Client: What is the target?

Consultant: An antirestriction protein, possibly just one domain of it.

Client: Here is its sequence: MDSQVIIDQLNREVKDKTLLIRLHNLQNGTDIWIDGLCWRLYDFDLVDYFKEEFGIEIDLPLSFDVLKSDNDFINEVCFGKVFKQQVYDDVNGLLVNYSEDAIREGLDLGVSAENFAEAYKGHYANFISFATGIFDELERPELPERYRDWIDYEKYAECLEQQYYFANGHVFDATYL

And the starting binder, a 65-residue minibinder: GLSEEEREELRTILRKIVRKEFRKVAEEYSKKLKGADGKERGELIQEFIAIADVFKEIMKAIKAL

Structure prediction before any mutation:
């Protein structure tokens, strides 16, 4: 049986899947496309999978790319990167709690998904608004009411400035950058 | 008992069954994921991962036969 004919059929069958992974052989240029949801099981026994299901002897080594998903945001943040199943899972998991804009900013800064909950402090109109919120939560309750008009939020923000990264309204703890 | 050749033949049969059932699950989640974004998408992926982990444990058990 001609392995290339079988591979060509497989590649046609996965076109409309919600996640496409490319297995690329760097020596001969052969591409095999796999349904990325199924990949979770197939990567465990890849050689056995192709041999047992299709009678194909695949050549190693292969590189793995995520080239396409059904989601524009995932395509934006994963396009052109070496596929790591954990990265796909982490980004989709972050969507449970964070906006696409927040995730984009954090990933661009190198914040890991693992640290995202600790790193991301929220969305604010400006850095002084963020600093004011922190002061009012942590410091203001310790002050007598008569000192309320003496608070210099601008100076407090200056003191915090080196501990955080602020861009496009999003605040990240610099410790996790 | 079974020869190593008979054991490997059994492993092949079991792997094919498990892969077939997993493809059904993957197709179900592929349908749910179309049109899902934000929190809903994240939750669907987490559900799928939990199921896929069970299938991986089954594949490991087959390997150990």
């Amino acid at each position: 049986m001609d392995s290339q004919v079988i591979i060509d059929q497989l590649n046609r069958e996965v076109k409309d899947k919600t996640l496409l992974i490319r297995l690329h052989n760097l020596q001969n240029g052969t591409d095999i496309w796999i349904d990325g949801l199924c990949w979770r099981l197939y990567d465990f026994d890849l050689v056995d999978y192709f041999k047992e299901e299709f009678g194909i002897e695949i050549d190693l080594p292969l590189s793995f790319d995520v080239l396409k998903s059904d989601n524009d945001f995932i395509n934006e943040v994963c396009f052109g990167k070496v596929f790591k199943q954990q990265v796909y899972d982490d980004v989709n998991g972050l969507l449970v709690n964070y906006s696409e804009d927040a995730i984009r900013e954090g990933l661009d800064l190198g914040v890991s998904a693992e640290n995202f909950a600790e790193a991301y402090k929220g969305h604010y109109a400006n850095f002084i608004s963020f600093a004011t919120g922190i002061f009012d939560e942590l410091e203001r309750p310790e002050l007598p009411e008569r000192y309320r008009d003496w608070i210099d939020y601008e100076k407090y923000a200056e003191c915090l400035e080196q501990q955080y990264y602020f861009a496009n309204g999003h605040v990240f703890d610099a410790t996790y950058l | 008992g079974l020869s190593e050749e008979e054991r490997e033949e059994l492993r092949t049969i079991l792997r094919k069954i498990v892969r077939k059932e997993f493809r059904k699950v993957a197709e179900e989640y592929s349908k749910k994921l179309k049109g899902a974004d934000g929190k809903e998408r994240g939750e669907l992926i987490q559900e799928f991962i939990a199921i896929a982990d069970v299938f991986k444990e089954i594949m490991k058990a087959i390997k150990a036969l």

Where does it sit?

Consultant: Its two helices cover a mostly helical site. The target offers a hydrophobic patch (L37, C38, L41, Y42, F44) beside R40, an acidic edge (E52, E53), and a stretch from Y88 to V96. Nothing here is measured in a lab; both structures and outcomes are computed predictions. Each round modifies the incumbent, the best design so far.

Client: What happens with R19I, A26W and Y29I, on the first helix?

Consultant: The ranking hardly moves, so the incumbent stays. I19 gives up arginine's salt bridges to target E52 and E53 but still lies against Y42, and binder R23 now pairs with E53. W26 covers target D35, L37 and C38, while I29 makes no steady contact. Gains may offset losses.

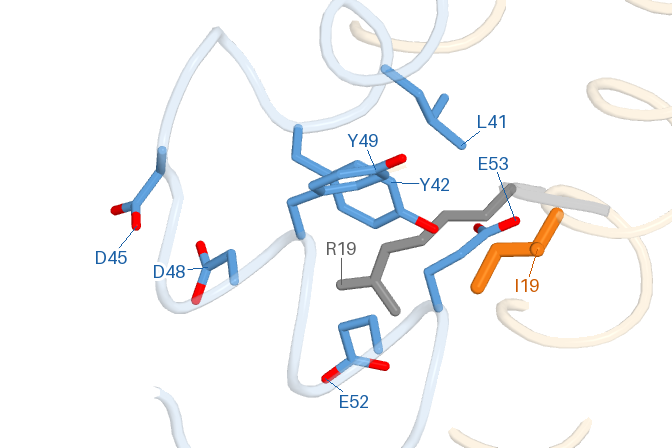
R19I near target Y42, E52 and E53, with the old side chain gray, the new one orange and target residues blue. Here and below, any dashes link polar atoms that lie close in one sampled model; a bond that most other predictions lack is treated as absent in the text.

Client: And R19G with G42F?

Consultant: That ranks far worse. Glycine leaves position 19 almost out of contact, while F42, on the second helix, meets target G93 and V96. Lost packing, an ill-fitting ring, or both could be responsible.

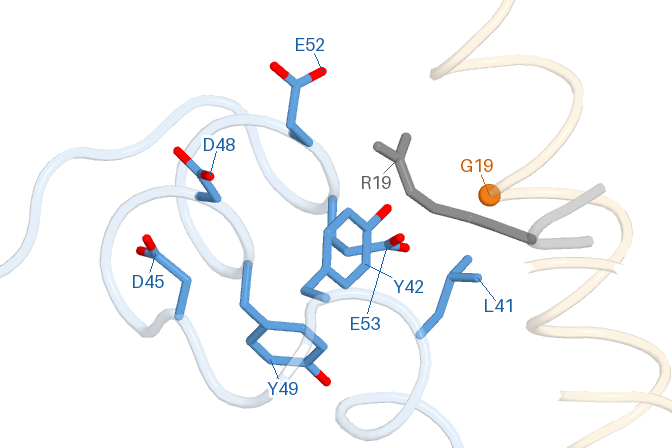
R19G beside target L41, Y42, E52 and E53.

Client: T12I and I45M?

Consultant: The calculation is indifferent, and neither is kept. I12 still touches target E52 but cannot hydrogen-bond to it. The longer M45 retains target Y88 and N92 and also reaches L37.

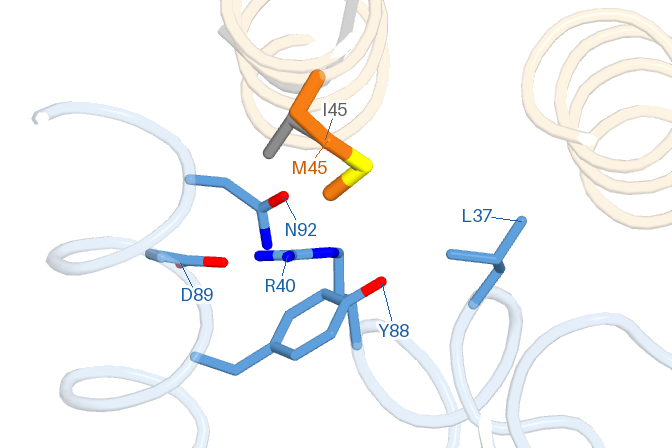
I45M among target L37, Y88 and N92.

Client: How about R15K, F22L and G42N?

Consultant: They are disfavored by the calculation. K15 preserves the salt bridge to target E52, but the smaller L22 holds only L41, losing C38. N42 presses on target V96, and nearby binder K39 loses its backbone hydrogen bond to L95. I suspect those two changes more than the lysine.

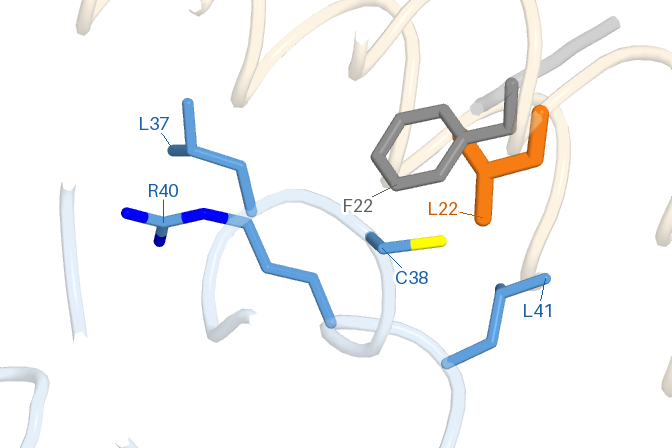
F22L next to target C38 and L41.

Client: V18I, F22V and A52E?

Consultant: They rank level with the incumbent, which stays. I18 has no lasting contact, V22 touches target C38, L41 and Y42, and the binder's new E52 pairs with target R40 but approaches the like-charged D89. Position 22 apparently need not be aromatic in this combination.

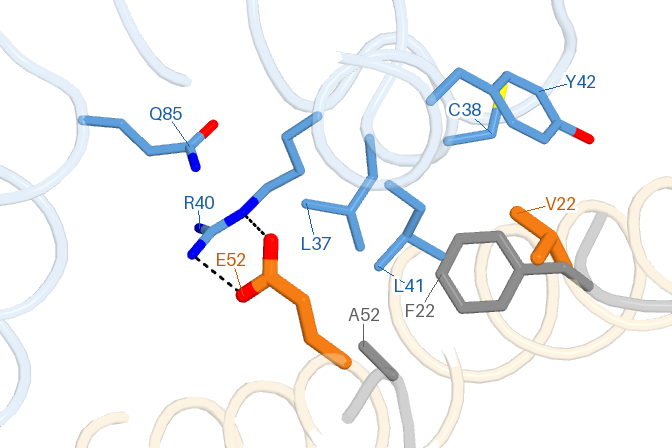
F22V and A52E with target C38, R40, L41 and Y42.

Client: E27Q with S30L?

Consultant: The pair is computed to be unfavorable. Q27 remains marginal to target K17, now without a complementary charge. L30 settles on target T18 and L37, but binder L33 loses L37, and contacts with L95 and F44 go too. The added bulk may shift the helices.

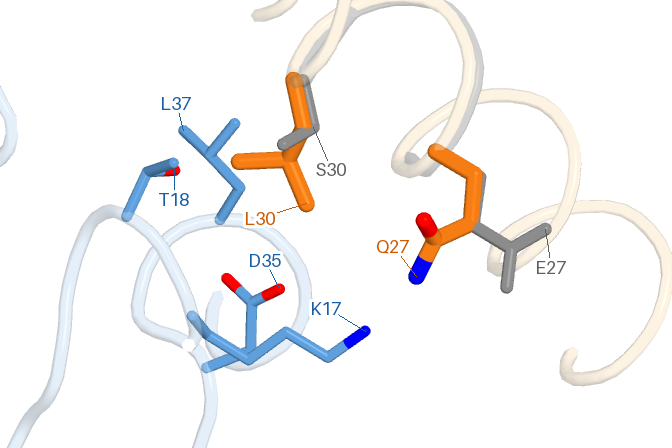
S30L and E27Q near target K17, T18 and L37.

Client: What about R19E and E43R?

Consultant: The result is neutral, and neither is adopted. E19 loses the salt bridges but packs against target Y42 and hydrogen-bonds to it, while binder K16 takes over E53. R43 drifts from target V96. As with isoleucine, a neighbor may be covering for the missing arginine.

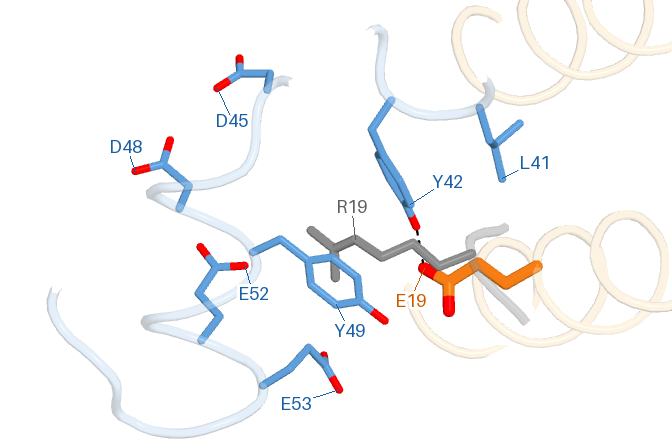
R19E facing target Y42, E52 and E53.

Client: R19N, G38F and M59S?

Consultant: The calculation strongly disfavors them. The binder has no reliable placement, so the new contacts cannot be read. The changes shorten two interface side chains, including the methionine on target L41 and F44, and replace a flexible loop glycine. Any could contribute.

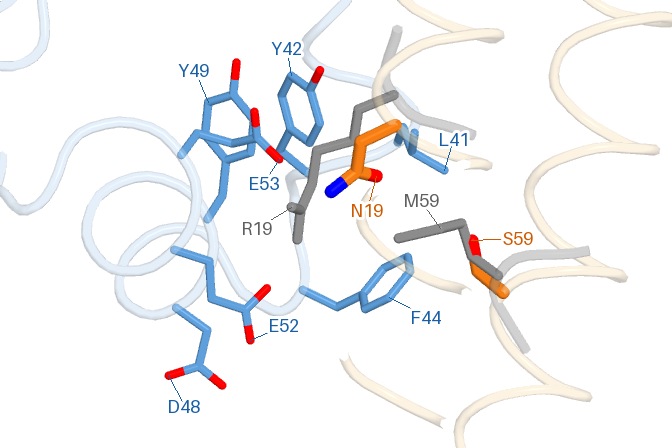
R19N and M59S with target L41, F44, E52 and E53.

Client: E8R and F22Y?

Consultant: They make no real difference, so the incumbent stands. R8 removes a like-charge approach to target E52 without forming a steady contact. Y22 keeps the packing on target C38 and L41 and adds a hydrogen bond to L37's backbone, with no evident reward.

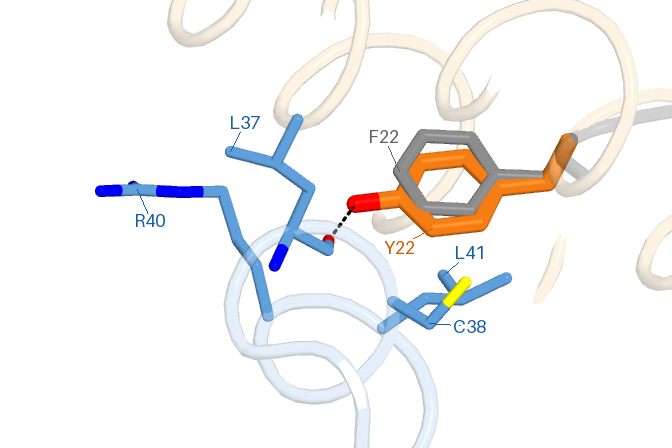
F22Y beside target L37, C38 and L41.

Client: E27D and Q46M?

Consultant: This design ranks better and becomes the incumbent. D27 forms a salt bridge with target K17, though it sits near the acidic D35. M46 lies against target N92 and G93, where glutamine made only glancing contact. Methionine's flexible, nonpolar chain plausibly suits that surface, but either change could account for the gain.

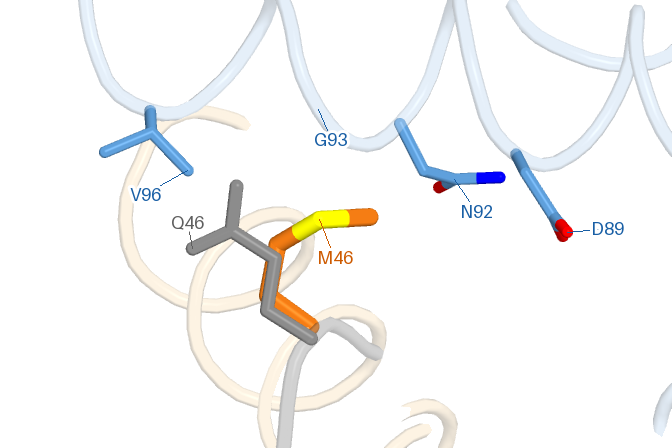
Q46M against target N92 and G93.

Client: K16Y, I45F and F48D?

Consultant: They rank worse and are dropped. Y16 loses lysine's hydrogen bond to the backbone of target E52. F45 extends its packing to target R40 and D89. D48 gains a salt bridge with R40, but puts a charge against the hydrophobic L37 in place of a ring, which may be costly.

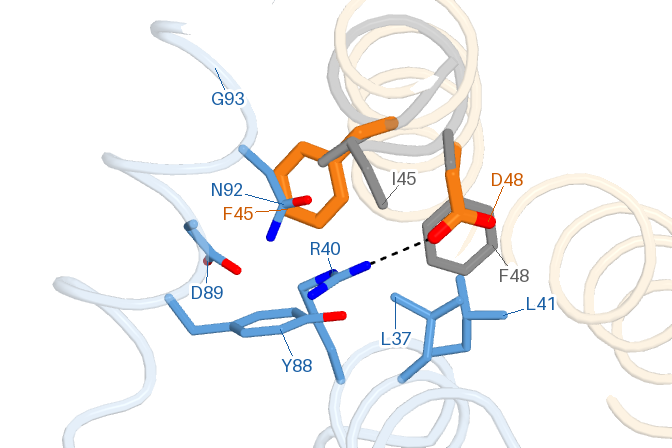
I45F and F48D with target L37, R40, Y88 and D89.

Client: R41Y alone?

Consultant: It is favored by the calculation and carried forward. The arginine had a salt bridge to target D70, hydrogen bonds to Y88 and N92, and packing on N71 and I74. Tyrosine hydrogen-bonds to D70 and packs on N71 and N92, while binder K56 gains a bond to R40's backbone. The credit belongs to this change; perhaps a rigid ring with a polar tip fits better than a flexible charge.

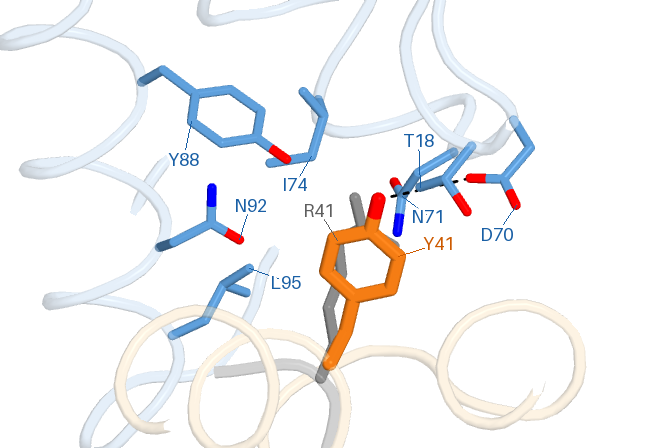
R41Y among target D70, N71, Y88 and N92.

Client: R19Q, R23E and S30E?

Consultant: They are computed to be highly unfavorable. The binder adopts another pose, with E23 pairing with target R146, Q19 grazing it, and E30 on W150. The original salt bridges at 19 are gone, as are the hydrogen bonds from 23 to target Y42 and from 30 to T18. Losing both arginines while adding acids probably suits the acidic edge poorly.

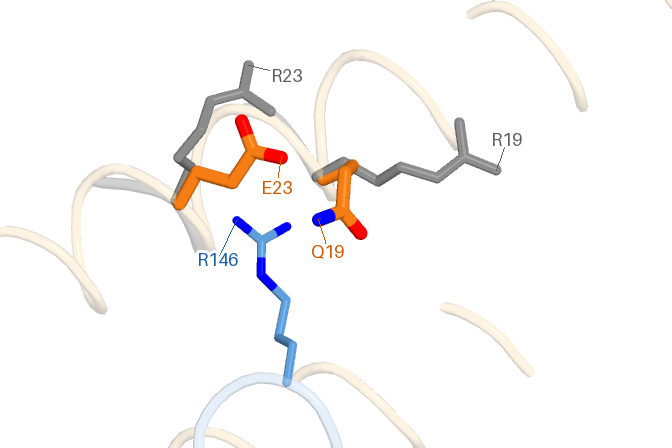
R19Q and R23E near target R146, with the old binder laid onto the new pose.

Client: E8N and G42F?

Consultant: The calculation disfavors them. N8 makes no steady contact. F42 rests on target N92, L95 and V96, yet binder S30 and L33 both lose T18. Every design replacing G42 has ranked worse, suggesting little room there, although none changed it alone.

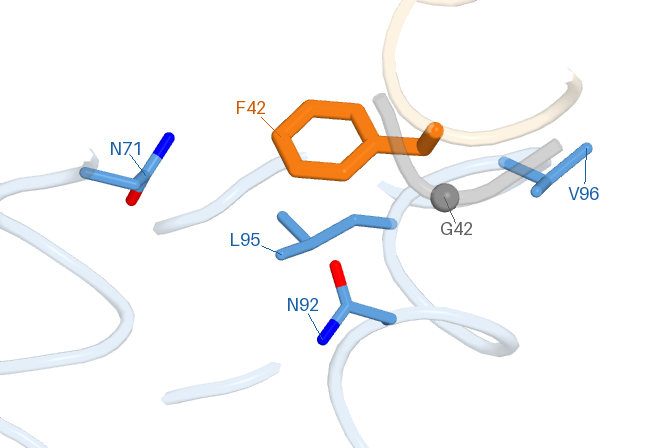
G42F against target N92, L95 and V96.

Client: K16R, F22Q and Y41W?

Consultant: These rank worse. R16 loses the backbone bond to target E52. The polar Q22 bonds to target L41's backbone but abandons C38. W41 reaches target T18 and bonds to N92 instead of D70. The blame cannot be divided.

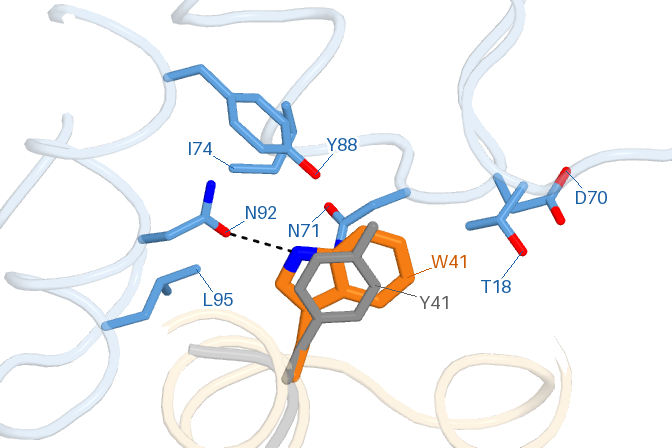
Y41W near target T18, D70, N71 and N92.

Client: E8K, K34R and I45M?

Consultant: The ranking is essentially unchanged, and so is the incumbent. K8 finds no stable partner. In the loop, R34 repeats lysine's bonds to target D70 and the backbone of D16, adding contact with T18. M45 again reaches target L37, while binder Y41 swaps its hydrogen bond from D70 to Y88.

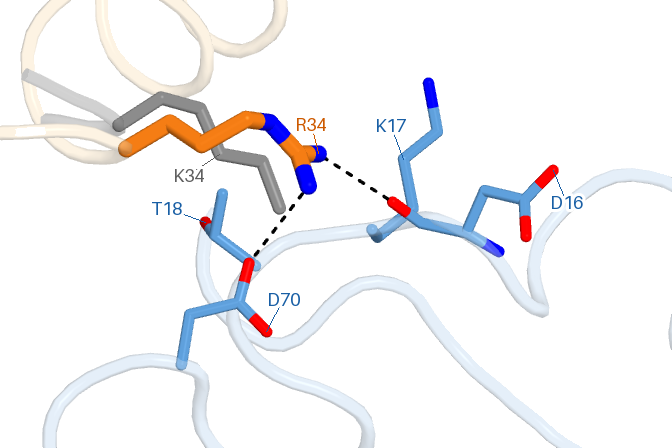
K34R with target D16, T18 and D70.

Client: R23K, I45M and M59Y?

Consultant: The combination is computed to be favorable and is kept. K23 trades a hydrogen bond to target Y42 for packing on C38, despite the like-charged K17 nearby. M45 adds target L37. Y59 retains target L41 and F44 and adds Y42, a broad ring on an aromatic patch. Since both earlier designs with M45 were neutral, Y59 is a plausible contributor, but it is not isolated.

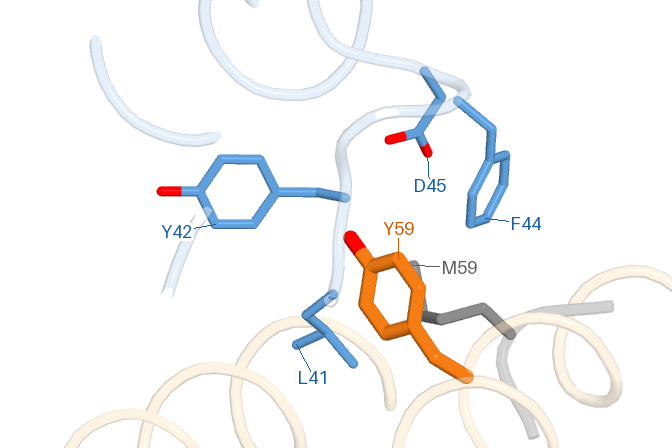
M59Y against target L41, Y42 and F44.

Client: Which design is best overall?

Consultant: That one, which ranks far better than the start and has a confidently predicted interface. It carries R23K, E27D, R41Y, I45M, Q46M and M59Y.

Its sequence is: GLSEEEREELRTILRKIVRKEFKKVADEYSKKLKGADGKEYGELMMEFIAIADVFKEIYKAIKAL

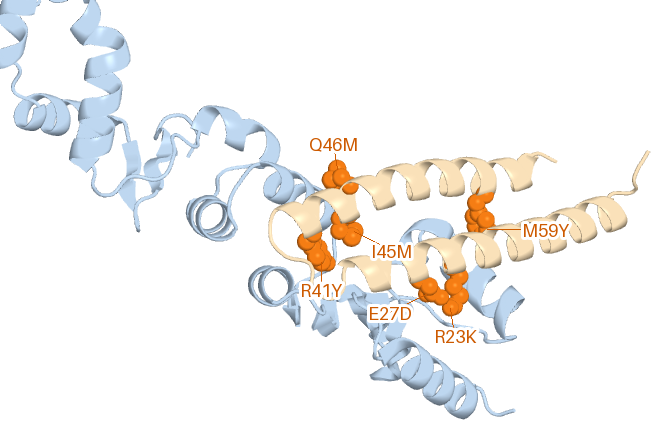
The final complex, with the target pale blue, the binder pale orange and side chains that differ from the start as orange spheres.

Client: So what does this target want from a binder?

Consultant: The predictions favor nonpolar and aromatic cover for the target's patch from L37 to F44, supplied by binder F22, F48 and Y59. Along the target's Y88 to G93 stretch, they favor tyrosine at binder position 41, the only gain traced to a single change, and accommodate methionines at 45 and 46, though isoleucine at 45 may serve equally well.

At the edges, the best design sets binder R15 and R19 against target E52 and E53, and binder D27 against target K17. Position 19 can lose its charge in designs where it still packs on target Y42 and a neighboring basic residue reaches E53.

With the caveat that these changes came in groups, the predictions argue against replacing binder G42, adding bulk at 30, putting glutamine at 22 or aspartate at 48, and removing the arginines at 19 and 23 together. An extra contact is worth little if the surrounding ones are lost.